# Side-chain replacements in a minibinder against an AbiEii/AbiGii family protein

The target was an Actinomycetes nucleotidyl transferase of the AbiEii/AbiGii toxin family, possibly a single domain of it.

Target sequence: MEIGPVVHLDDVAGGKVEALFTRAEVRDLIDVDALLNAGRFTRERLLDLASSRDLGFDHAVFAQMLSALELYPDDEFLAYGLSERDVHRLRSRFYDWQSELSDK

Starting design: GYRAVKISKEEFERRVRESPDIVSATVEPPEIPGYPEYMRFDLRNGRVIRAVLFVRGDTLALAPANKEEFEILRRLLLGQ

The 80-residue binder laid strands 4 and 5 against the target's helical stretch from Q64 to L71. Its N-terminal loop reached target E70 and Q98, while another loop placed Y35 against target F21, T22 and G56.

All structures and outcomes here were computed by a predictive model rather than measured. Each step altered the baseline, the best design up to that point. Replaced residues always belong to the binder, and the residues they touch to the target.

## Step 1: A51L and V55I

On strand 4, A51 grazed target Q64 and V55 had no consistent contact. The variant was expected to be a weaker binder. It could not be placed reliably, and the sparse original contacts did not explain why.

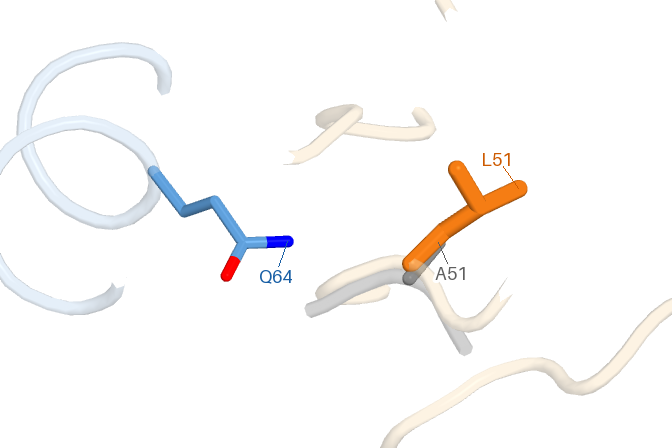
A51L near target Q64, with the old side chain gray, the new one orange and target residues blue. The close-ups each come from a single predicted structure, whose polar contacts are dashed; the text follows the consensus of the predictions, so the two can differ.

## Step 2: R3Y, A61L and A65P

Loop residues R3 and A65 brushed target S67/Q98 and Q64, respectively, while A61 on strand 5 touched L71. This design was expected to bind much more weakly. Its pose was uncertain; added bulk or proline's constrained backbone may have disturbed the fit.

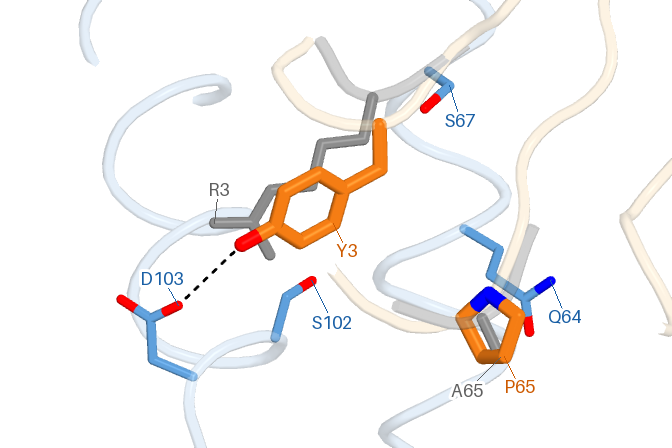
R3Y and A65P with target Q64, S67, S102 and D103.

## Step 3: Y38R, F54I and A63M

Y38 on strand 3 skimmed target V61 and Q64. F54 on strand 4 rested against M65, S67, A68 and L71, and A63's backbone hydrogen-bonded to Q64. Weaker binding was expected. No dependable pose emerged, perhaps because the central packing was reshaped.

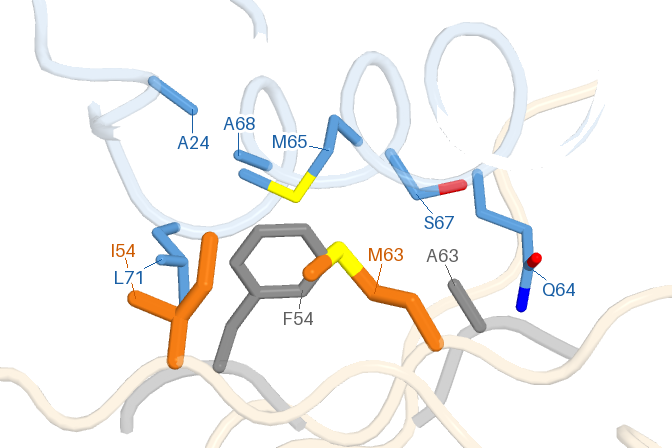
F54I and A63M with target Q64, M65, S67, A68 and L71.

## Step 4: V52G and F54M

V52 lay against target Q64, beside F54's patch. The pair was expected to make a much weaker binder. The pose was unresolved, but glycine removes a side chain and tends to destabilize strands.

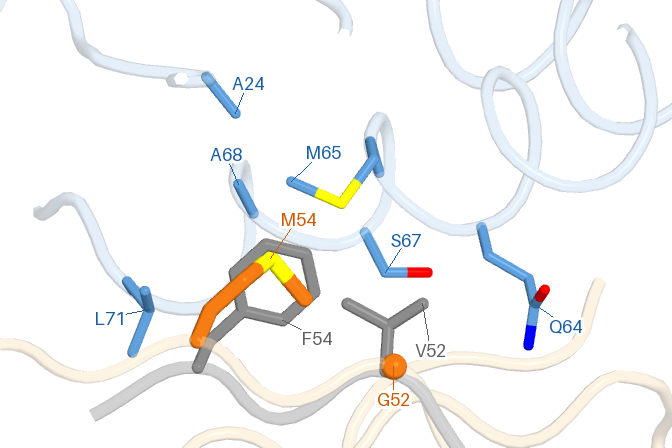
V52G and F54M with target Q64, M65, S67, A68 and L71.

## Step 5: Y35H, V52K and F54H

Besides its packing, Y35 hydrogen-bonded to target D54; V52 and F54 covered the central helix. Far weaker binding was expected, and no clear pose formed. Polar side chains probably suited the largely nonpolar central patch poorly.

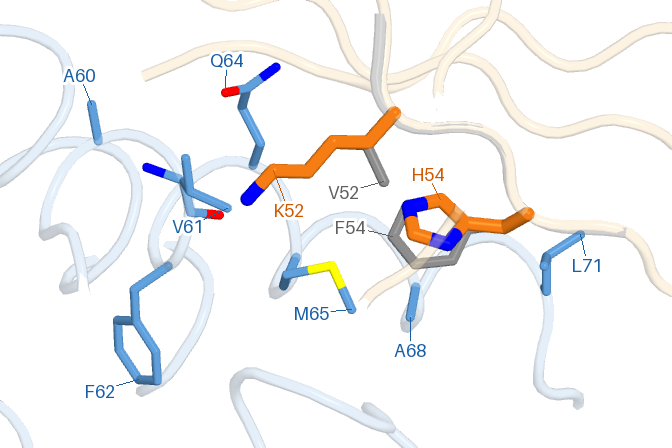
V52K and F54H, laid onto the earlier design's pose, near target Q64, M65, A68 and L71.

## Step 6: Y2F and F54L

Y2 touched only target Q98, while F54 spanned M65 to L71. The result was expected to be a stronger binder and became the baseline.

F2 nestled among target L66, S67, L69, E70, F94, Y95 and Q98, and its backbone hydrogen-bonded to E70. L54 kept M65, S67 and A68, and binder P36 gained V61. Shedding the hydroxyl plausibly let the ring settle into a hydrophobic pocket, although neither replacement was tested alone.

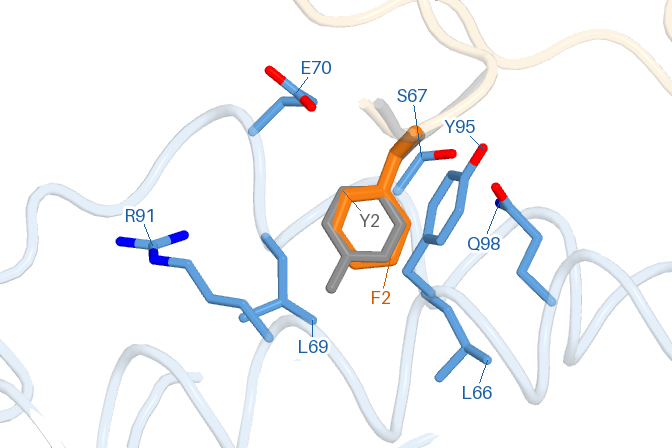
Y2F with target L66, L69, E70, Y95 and Q98.

## Step 7: F2L, E31Y and Y35H

F2 occupied that pocket, loop residue E31 had no stable contact, and Y35 bonded to target D54. This variant was expected to be a weaker binder.

L2 lost only F94, and Y31 found no partner. H35 bonded to F21's backbone but gave up D54 and G56, a possible cost of its shorter reach. Binder R3 exchanged a salt bridge with D103 for a hydrogen bond to S102.

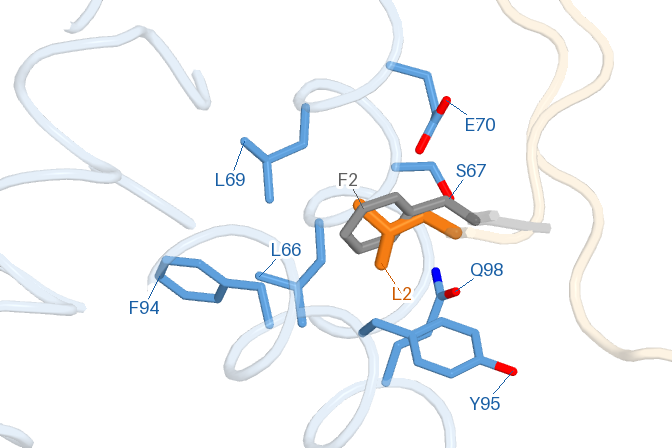
F2L with target L66, L69, F94 and Y95.

## Step 8: K6R, Y35F and P64K

K6 on strand 1 hydrogen-bonded to target E70's backbone, Y35 bonded to D54, and loop residue P64 grazed Q64. A much weaker binder was expected.

R6 and F35 still touched the target but lost those bonds, while K64 remained peripheral. The backbone bond to Q64 shifted from binder A63 to A65. The missing polar anchors offered a likely explanation.

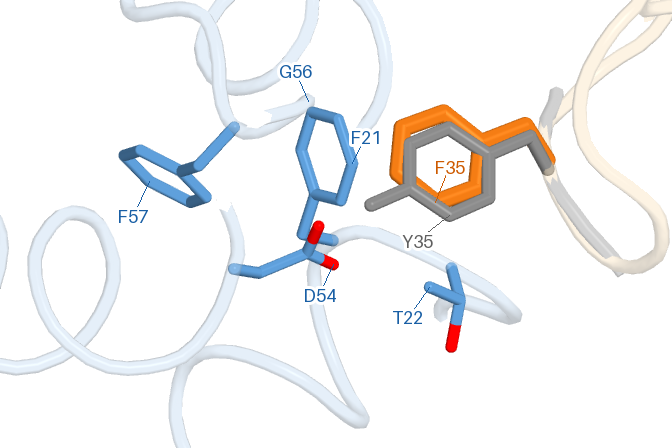
Y35F with target F21, T22, D54 and G56.

## Step 9: Y35Q, P36L and L54V

Beside Y35 and its F21 patch, P36 contacted target F21, V61 and M65, and L54 also met M65. Binding was expected to weaken sharply. No trustworthy pose remained, possibly because the loop lost both its aromatic ring and its rigidity.

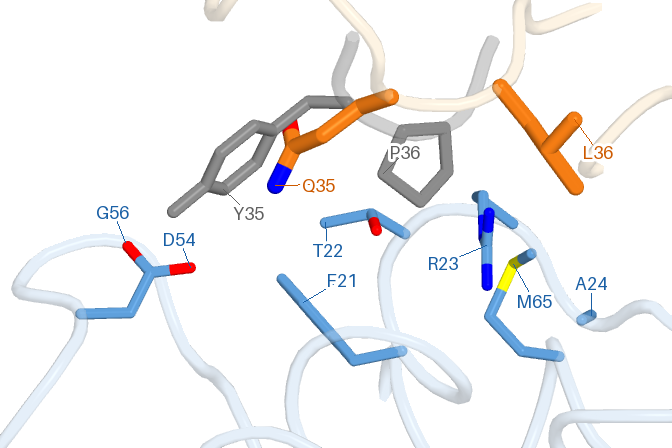
Y35Q and P36L with target F21, T22, D54 and M65.

## Step 10: R56Q, L60M and A65V

R56 on strand 4 lay along target L71, Y72 and P73 and formed a salt bridge with E76. L60 on strand 5 and A65 lightly touched L71 and Q64, respectively. The design was expected to be a far weaker binder.

Q56 lost P73 and made only a hydrogen bond to E76, while M60 and V65 stayed marginal. Binder P36 lost V61. Removing the charge pair may have contributed.

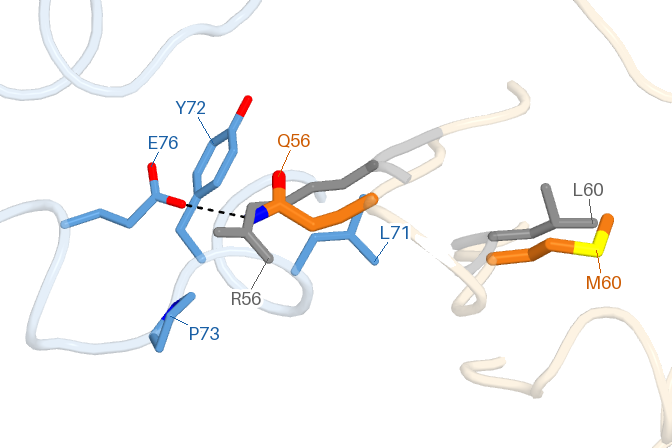
R56Q and L60M with target L71, Y72, P73 and E76.

## Step 11: F2A, A4Q and R50K

F2 filled the pocket, neighboring A4 brushed target S67 and E70, and R50 on strand 4 grazed Q64. Much weaker binding was expected. The pose became uncertain, and alanine was probably too small for the pocket.

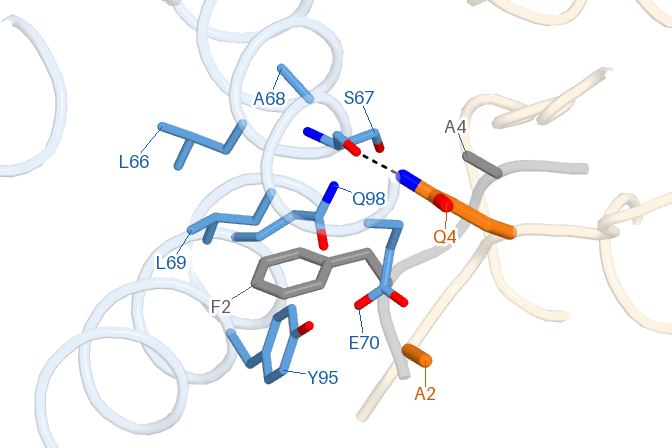
F2A and A4Q with target L66, S67, L69, E70 and Y95.

## Step 12: G1M, Y35R and L54M

G1 skimmed target E70 and Y95, Y35 sat against F21, and L54 touched M65, S67 and A68. These replacements were expected to give a weaker binder.

M1 remained peripheral, R35 made only a hydrogen bond to G56's backbone, and M54 lost M65. Reduced packing at two sites was the likely cost.

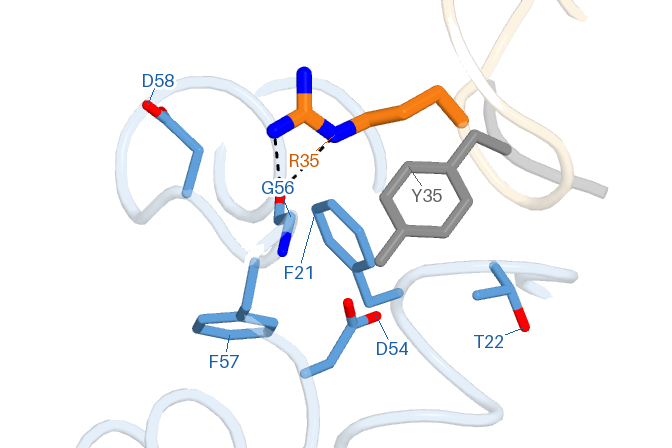
Y35R with target F21, T22, D54 and G56.

## Step 13: F2L, A61L and A65L

F2 sat in its pocket, A61 met target L71, and A65 brushed Q64. The outcome was expected to be a much weaker binder.

L61 added S67 and E70, and L65 reached A60, but L2 kept only E70, Y95 and Q98. Since leucine had fitted the pocket in step 7, the bulkier residues at 61 and 65 may have displaced the binder.

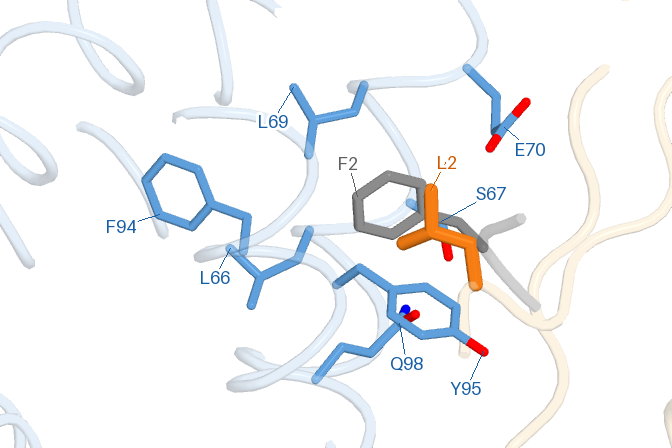
F2L with target L66, L69, E70, Y95 and Q98.

## Step 14: G1S and F2L

G1 lay at the pocket's rim, near target E70 and Y95, with F2 inside. This variant was expected to be a comparable binder, and the baseline stayed.

S1 remained marginal. L2 lost F94 and the backbone bond to E70 but kept the other pocket contacts, suggesting that an aromatic ring was not essential.

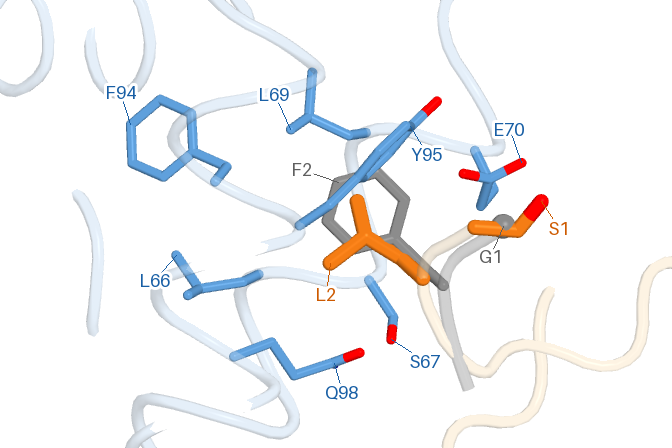
G1S and F2L with target L66, L69, E70, F94 and Y95.

## Step 15: F2A, L54V and L60Y

F2 and L54 packed into the pocket and against the central helix, while L60 grazed target L71. Far weaker binding was expected. No credible pose appeared, plausibly because both hydrophobic anchors shrank together.

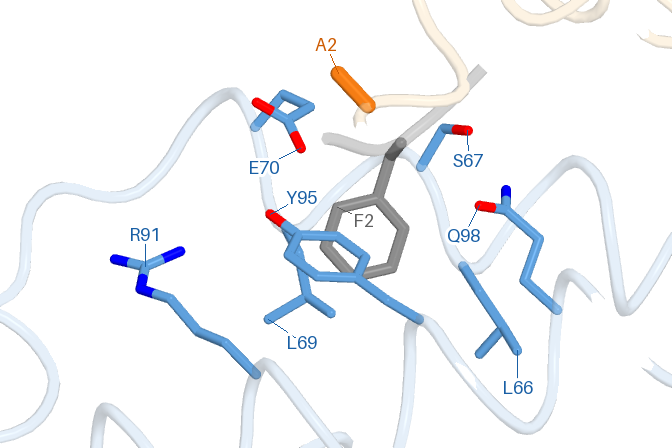
F2A with target L66, L69, E70, Y95 and Q98.

## Step 16: F2L, A4I and L60K

F2 held the pocket, whereas A4 only brushed target S67 and E70, and L60 only L71. The combination was expected to be a stronger binder and became the baseline.

L2 retained all of F2's contacts, I4 packed against S67, E70 and L71, and K60 had no lasting contact. Binder R3 traded D103 for S102, and Y38 gained V61. Isoleucine's greater coverage of the helix was a plausible benefit, though it was not isolated.

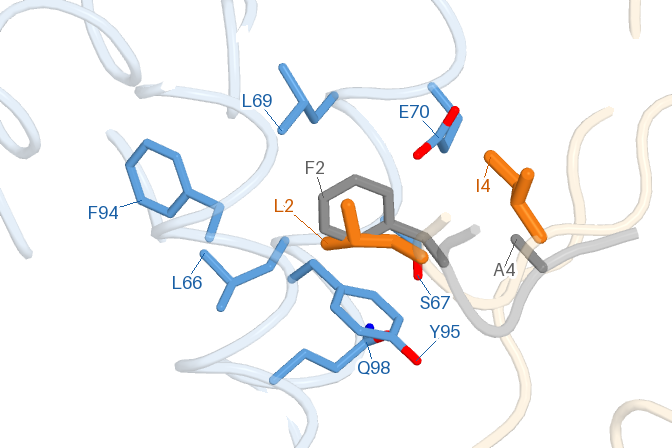
F2L and A4I with target L66, S67, L69, E70 and F94.

## Step 17: E31Y and A65L

E31 had no regular partner, and A65 now rested against target Q64. The variant was expected to be a much weaker binder.

Y31 stayed uninvolved and L65 kept Q64, but binder L2, P36 and Y38 lost F94, F21 and V61, respectively. These scattered losses suggested a shifted fit, perhaps from crowding at position 65.

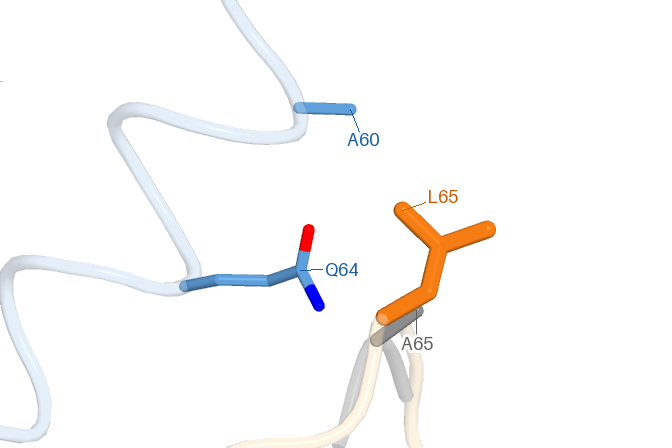
A65L with target A60 and Q64.

## The final design

The best design came from step 16 and differed from the start by Y2L, A4I, F54L and L60K. It had a confidently modelled interface and was expected to be a much stronger binder than the starting design.

Final sequence: GLRIVKISKEEFERRVRESPDIVSATVEPPEIPGYPEYMRFDLRNGRVIRAVLLVRGDTKALAPANKEEFEILRRLLLGQ

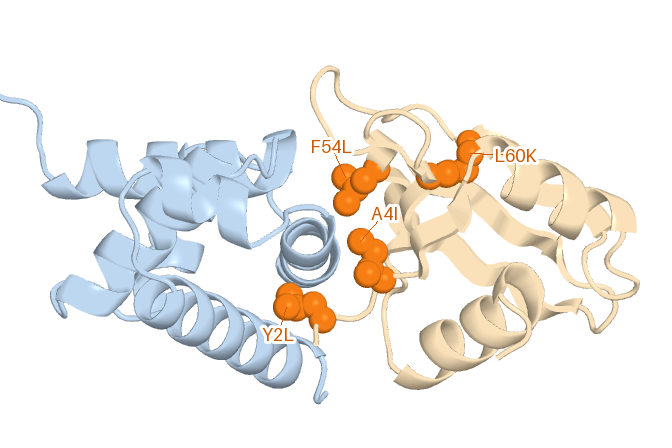
The final complex, with the target pale blue, the binder pale orange and side chains that differ from the start as orange spheres.

## What the predictions favored

The predictions favored leucine or phenylalanine at binder position 2, in the pocket lined by target L66, L69, F94 and Y95. Along the target's central helix, they favored isoleucine at 4, valine at 52 and leucine at 54. The binder's Y35 and P36 covered target F21, and every variant replacing Y35 fared worse. Polar anchors completed the interface: binder R3 to target S102, K6 to E70's backbone, Y35 to D54, R56 to E76 and A63's backbone to Q64.

Changes to avoid included alanine at binder position 2, glycine or lysine at 52, valine or histidine at 54, loss of the charge at 56, and larger residues at 61, 63 or 65. Each came with other replacements, so these cautions remained inferences from combinations.